# Side-chain replacements in a minibinder against HesB

The binding site on the Fe-S cluster assembly protein HesB posed a double chemical problem. An exposed strand edge offered backbone groups that needed hydrogen-bond partners, while the hydrophobic surface beside it needed covering with nonpolar side chains. A 64-residue minibinder met the edge with its third strand and the hydrophobic surface with its helix.

Target sequence: MLTLTENASTIIKTITGSGEESETSGLRISSETSDSPDLSVAAAGGPEPSDQVIEEGGARVFLEENAAVTLDDKVLDAQVDSSGAVQFTLIQQAS

Starting binder: SNKVKIKERVIVPAEVIEIEIEVEEDLEKGTYKYEVRVRGAKSPAETLIIILQILANIVQLLNQ

This is the structural model for those sequences.
Amino acid sequence: MLTLTENASTIIKTITGSGEESETSGLRISSETSDSPDLSVAAAGGPEPSDQVIEEGGARVFLEENAAVTLDDKVLDAQVDSSGAVQFTLIQQAS
Amino acid sequence: SNKVKIKERVIVPAEVIEIEIEVEEDLEKGTYKYEVRVRGAKSPAETLIIILQILANIVQLLNQ
């Protein structure tokens, strides 16, 4: 299952907005096939019926079935550099 | 599908990728709805990182 670091959760809350729908909103990650590196990310007010829901630190990520398989056992981290830019990293979870 | 849409092709260092960005203004909420797709990256991890960095930078620009 995909997990988020504390830094990543903070940035994702910023991306999804902390205002009107902050209790249910998140990022929806989807893929048309499980054997392609292509992904789509969109703002979503809530999950679709079959989405995997990841909720950590107040951030929500909704994974479409193919994306859930693709991102299984990964950790999403984020850093803010000295210029204020955000850098994301996706790390393999240790087995 | 009928609001403001931006589609562009961007070459990033070390590889050629295609980035498609759709942004729609949601007048009811006073916010923006967006979807970003990236094609041609080497792995799903690289695709996700590129998309999230784009989204974070866009949100920062809109809120700054």

All structures and binding outcomes here were predicted by computation, and none came from an assay.

At the start, binder Y34 and V36 paired through their backbones with target A43 and V41. The binder's helix ran from P44, against target P37 and T70, past V59, against target T14 and I15. Each step changed the binder and was compared with the parent, the best design up to that point.

## Step 1: T47I

T47I, early in the helix, was predicted to weaken binding. The threonine had hydrogen-bonded to the backbone of target P37 and rested against D38 and L39. The variant could not be placed reliably on the target, so its contacts were unknown, but isoleucine's lack of a hydroxyl was a plausible cause. T47 was kept.

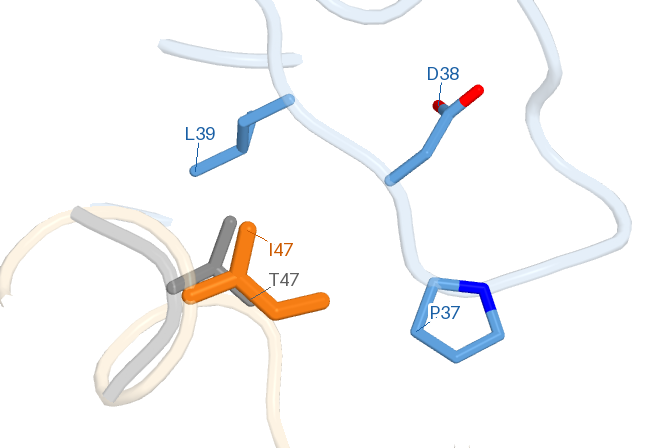
T47I beside target P37, D38 and L39, with the old side chain gray, the new one orange and target residues blue. Dashes in these pictures mark polar contacts in a single prediction; the text goes by what most predictions agree on, which may be fewer bonds.

## Step 2: K42E

Reversing a loop charge with K42E left predicted binding essentially unchanged. Lysine and glutamate each only grazed target P37, which suggested that neither charge had a partner there. The parent stayed as it was.

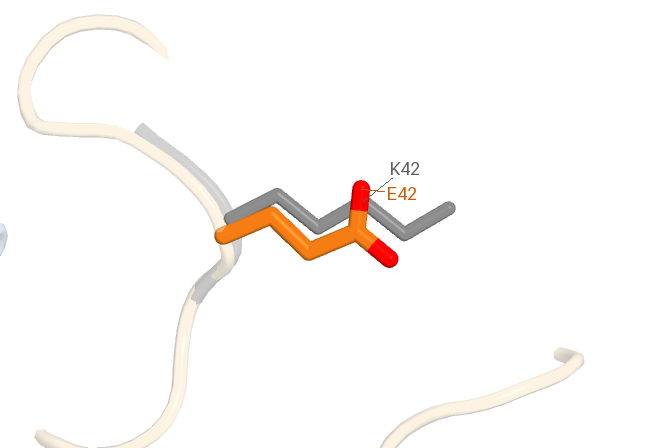
K42E, with no target residue near enough to be drawn.

## Step 3: I49V

The helix replacement I49V made no appreciable difference to predicted binding. Isoleucine had lain against target F88, T89 and L90. Valine, one carbon smaller, retained F88 and T89, while binder Q53 lost its contact with target Q87. The missing contacts appeared dispensable, but the replacement offered no gain and was set aside.

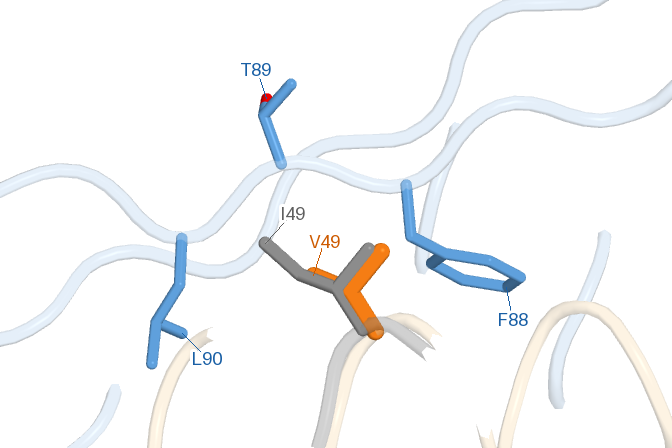
I49V with target F88, T89 and L90.

## Step 4: L48V

L48V, at the neighboring helix position, was predicted to diminish binding greatly. Leucine had reached into a hydrophobic cluster formed by target I29, L71 and L90. No dependable arrangement of the complex emerged with valine, which is shorter and branches next to the backbone, so it may have been unable to fill that space. The parent was retained.

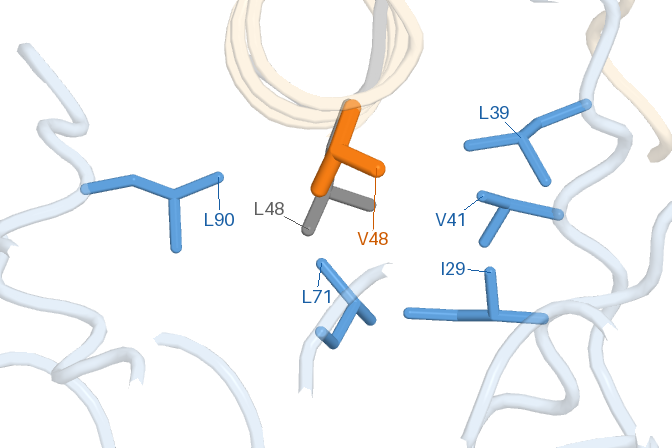
L48V among target I29, L39, V41, L71 and L90.

## Step 5: L48I

At the same position, L48I was predicted to weaken binding. The model again failed to settle on a bound position, leaving the fate of the contacts with target I29, L71 and L90 uncertain. Because isoleucine is an isomer of leucine, the loss pointed to shape, or to the lower helix preference of beta-branched residues. L48 stayed.

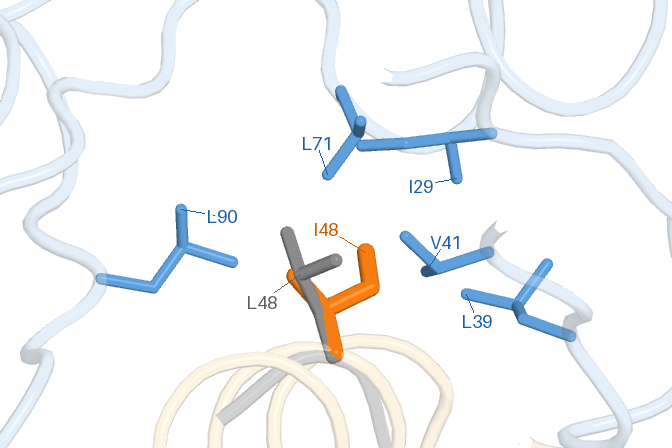
L48I among target I29, L39, V41, L71 and L90.

## Step 6: V59M

With V59M, late in the helix, predicted binding was about the same. Valine had touched target T14 and I15, whereas methionine touched only I15. Elsewhere, binder Y34 gained packing against target L27 and A42, and binder Q53 lost target Q87. These shifts seemed to have little net effect, and methionine was not adopted.

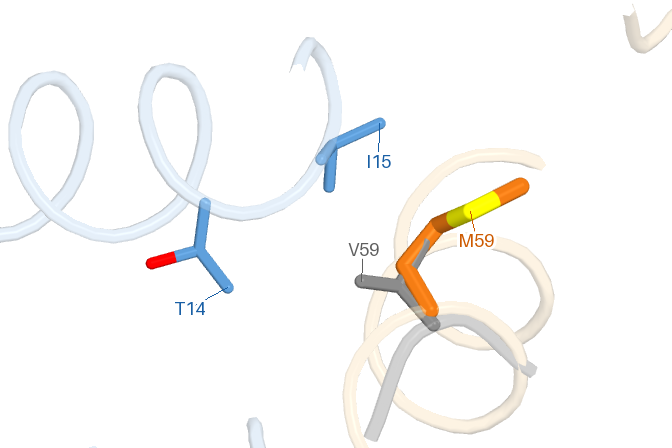
V59M beside target T14 and I15.

## Step 7: V4I

V4I, in the first strand, was predicted to have no clear effect on binding. Neither side chain made lasting contact with the target, so the extra carbon presumably added nothing to the interface. The starting design remained the parent.

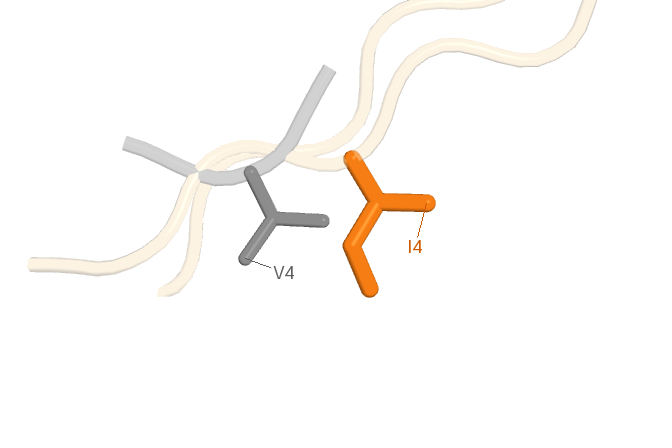
V4I, with no target residue within drawing distance.

## Step 8: A56L

A56L, in the helix, was predicted to strengthen binding greatly. Alanine had reached only target V86, while leucine extended to I11, I15 and F88 as well. It probably filled a hydrophobic space between the target's helix and strand that a methyl group had left open.

The gain came despite lost contacts between binder I49 and target L90, binder Q53 and target Q87, and binder V59 and target T14. Burying one well-fitted side chain apparently outweighed them, and this variant became the parent.

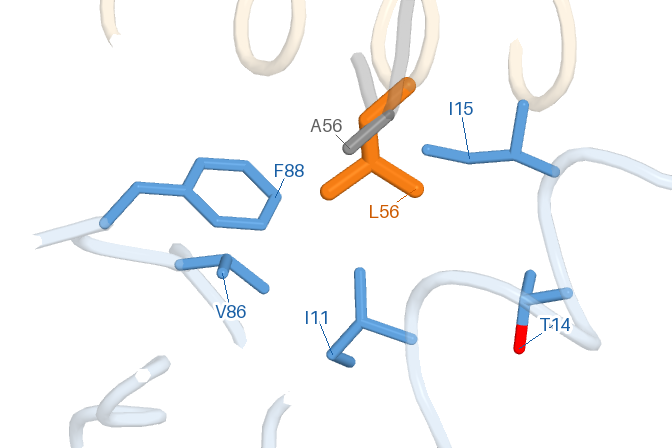
A56L with target I11, T14, I15, V86 and F88.

## Step 9: V16G+L55I

Together, V16G in the second strand and L55I in the helix were predicted to boost binding. Binder position 16 had no persistent target contact before or after, and I55 met target I15 and V41 just as leucine had. Nearby, binder Y34 shifted its packing from target I15 to A42.

Isoleucine may have improved the local fit, but neither replacement was tested alone, so the credit could not be divided. Both were carried forward.

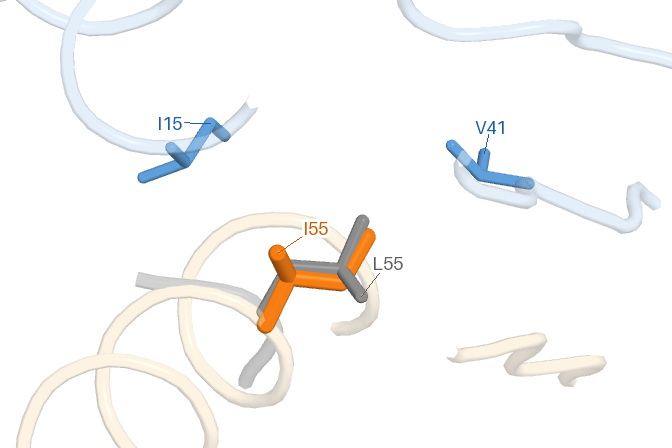
L55I against target I15 and V41.

## Step 10: K33Y

The third-strand replacement K33Y was predicted to diminish binding. Both lysine and tyrosine merely brushed target A43. The adjacent binder residue Y34, however, lost its hydrogen bond to the backbone of target I15 and its packing against A42. The cost therefore seemed indirect, arising from a disturbed neighbor, and K33 was kept.

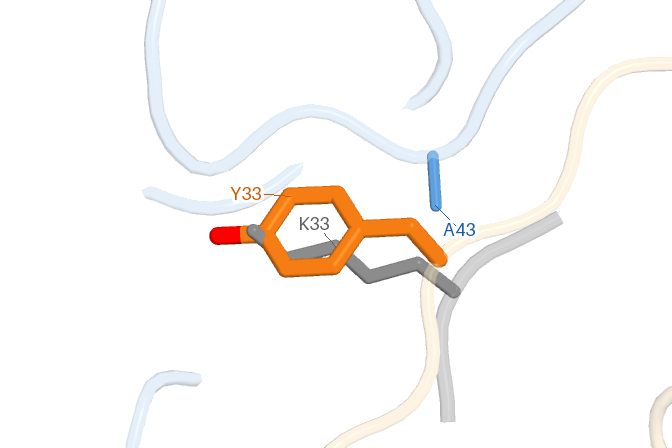
K33Y near target A43.

## Step 11: Y34P+S43D

Combining Y34P in the third strand with S43D in the following loop was predicted to weaken binding. Tyrosine had hydrogen-bonded to the backbone of target I15 and lain against L27, A42 and A43, but proline remained in contact only with A43. Binder position 43 hardly reached target P37 as either residue, and a salt bridge appeared between binder K33 and target E21.

Losing the ring and hydroxyl was the likelier cause, especially as proline suits strands poorly, although the pair did not isolate it. Neither replacement was retained.

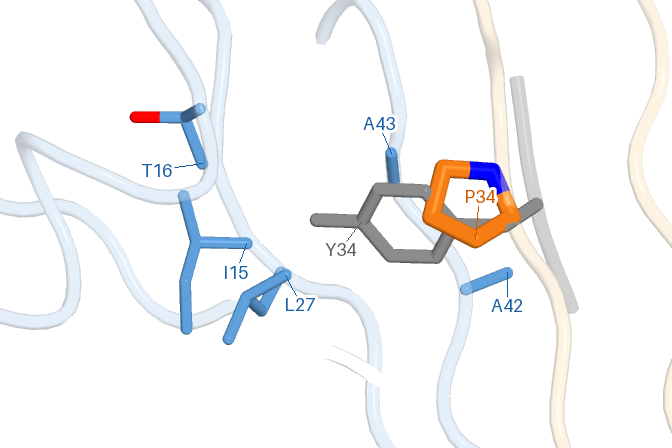
Y34P with target I15, T16, L27, A42 and A43.

## Step 12: T31L+I55Y

T31L+I55Y was predicted to diminish binding sharply. Binder position 31, in the third strand, stayed at the fringe near target G19. In the helix, Y55 kept isoleucine's contacts with target I15 and V41, added L27 and A42, and hydrogen-bonded to the backbone of A43.

Meanwhile binder Y34 lost those same partners, target L27 and A42, along with its hydrogen bond to I15. The new ring may have crowded out the existing one, though a contribution from T31L could not be excluded. New contacts from binder R37 to target S40 and binder L48 to target I29 did not compensate, and the pair was dropped.

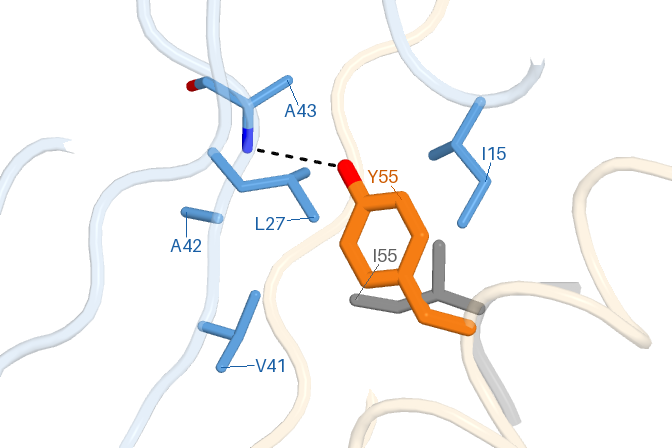
I55Y with target I15, L27, V41, A42 and A43.

## Step 13: I51V+V59A

Shortening two helix side chains with I51V+V59A was predicted to weaken binding severely. I51 had spanned target L39, S40 and V41, whereas valine reached only V41. A59 still touched target I15, but binder Y34 lost its hydrogen bond to that residue and its packing against target L27 and A42. The smaller side chains probably loosened the interface, with the share of each unknown. The parent stood.

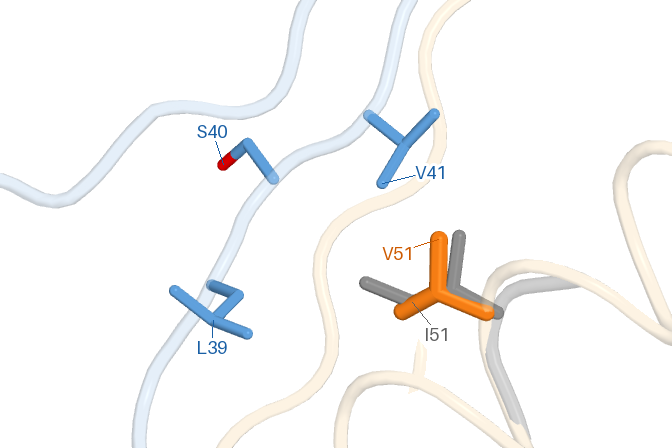
I51V over target L39, S40 and V41.

## Step 14: E25I

E25I, in the second strand, was predicted to strengthen binding. Neither residue had a sustained contact with the target, so the interface did not explain the gain. Isoleucine favors strands and might have steadied the binder's own fold, but that remained conjecture. The variant became the parent.

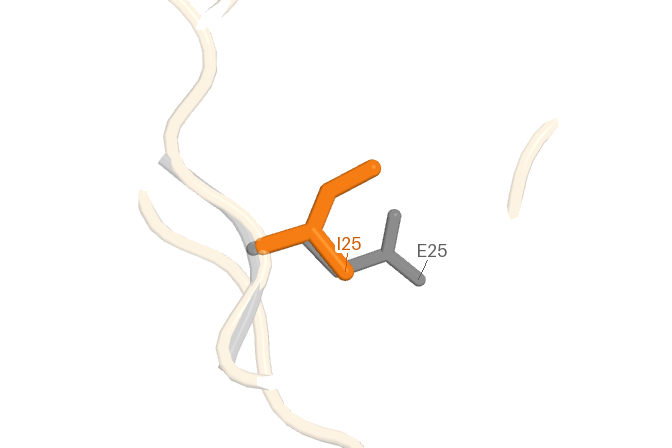
E25I, with no target residue close enough to appear.

## Step 15: L48F+I51Q

The helix pair L48F+I51Q was predicted to diminish binding by a wide margin. Phenylalanine kept leucine's contacts with target L71 and L90 and added I29, V41 and L76. Glutamine still lay against target L39 and V41, lost S40, and hydrogen-bonded to the L39 backbone.

Although binder I49 and L56 also gained packing, backbone hydrogen bonds disappeared between binder V38 and target L39 and between binder G40 and target D38. The ring may have wedged the chains apart, or glutamine may have competed for the strand edge. Neither replacement was carried forward.

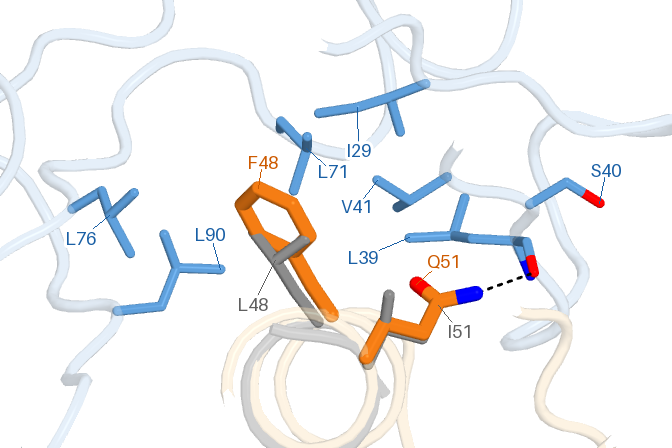
L48F+I51Q with target I29, L39, S40, V41, L71, L76 and L90.

## Step 16: P44V

P44V, at the start of the helix, left predicted binding much as it was. Proline had contacted target P37 and T70, and valine contacted L39 and T70. Binder L48 exchanged target L71 for L39, binder I51 lost target S40, and binder E35 gained a hydrogen bond to that serine. The trades appeared to balance, and P44 stayed.

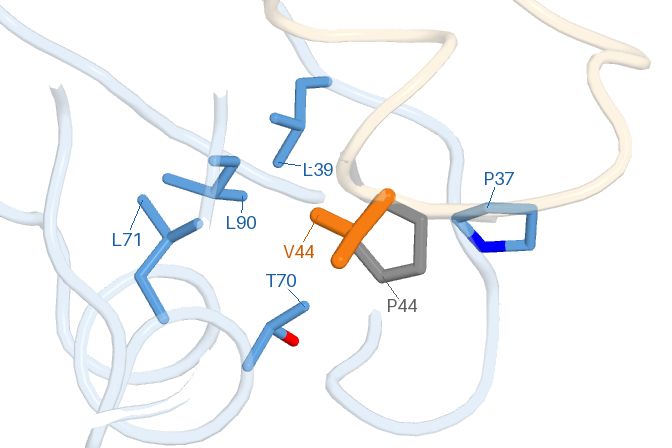
P44V with target P37, L39, T70, L71 and L90.

## The resulting design: V16G+E25I+L55I+A56L

The best design of the series was the parent established in step 14. Its four replacements together were predicted to strengthen binding greatly over the start, and its interface was modelled with confidence. In that model, binder L56 retained a steady contact only with target V86, so the wider reach seen in step 8 was less certain than the replacement's predicted benefit.

Final binder: SNKVKIKERVIVPAEGIEIEIEVEIDLEKGTYKYEVRVRGAKSPAETLIIILQIILNIVQLLNQ

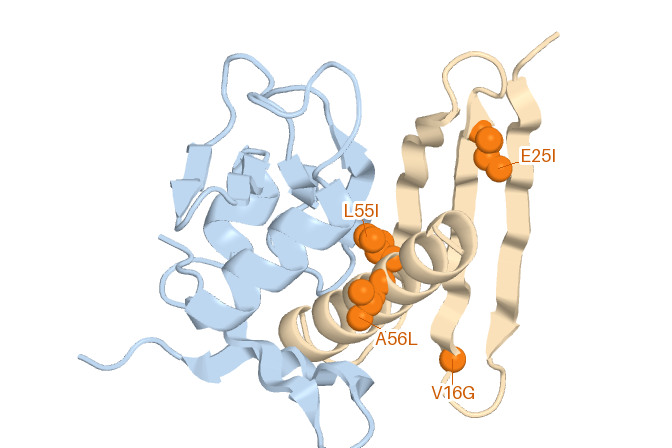
The final complex, with the target pale blue, the binder pale orange and side chains differing from the start as orange spheres.

## What the predictions favored against HesB

The predictions favored continuous backbone pairing along the strand edge, from binder Y34, V36, V38 and G40 to target A43, V41, L39 and D38, respectively. Hydroxyl-bearing side chains secured both ends, with binder Y34 bonding to the backbone of target I15 and binder T47 to that of target P37. Salt bridges from binder K29 and R37 to target E20 and E32 were present but were not tested directly.

On the binder's helix, closely fitted aliphatic side chains fared best: leucine at 48, leucine over alanine at 56 and, on the evidence of paired replacements only, isoleucine at 51 and 55. L52 covered target L76 and F88 and was never varied. Binder positions 4, 42, 44, 49 and 59 tolerated the single replacements tried.

The predictions argued against isoleucine at 47, beta-branched residues at 48 and tyrosine at 33. They also disfavored the pairs that put proline at 34, an aromatic ring at 48 or 55, or a smaller or polar residue at 51. Added bulk was favored where it appeared to fill vacant hydrophobic space, and disfavored where it came with a loss of strand pairing or of the contacts made by binder Y34.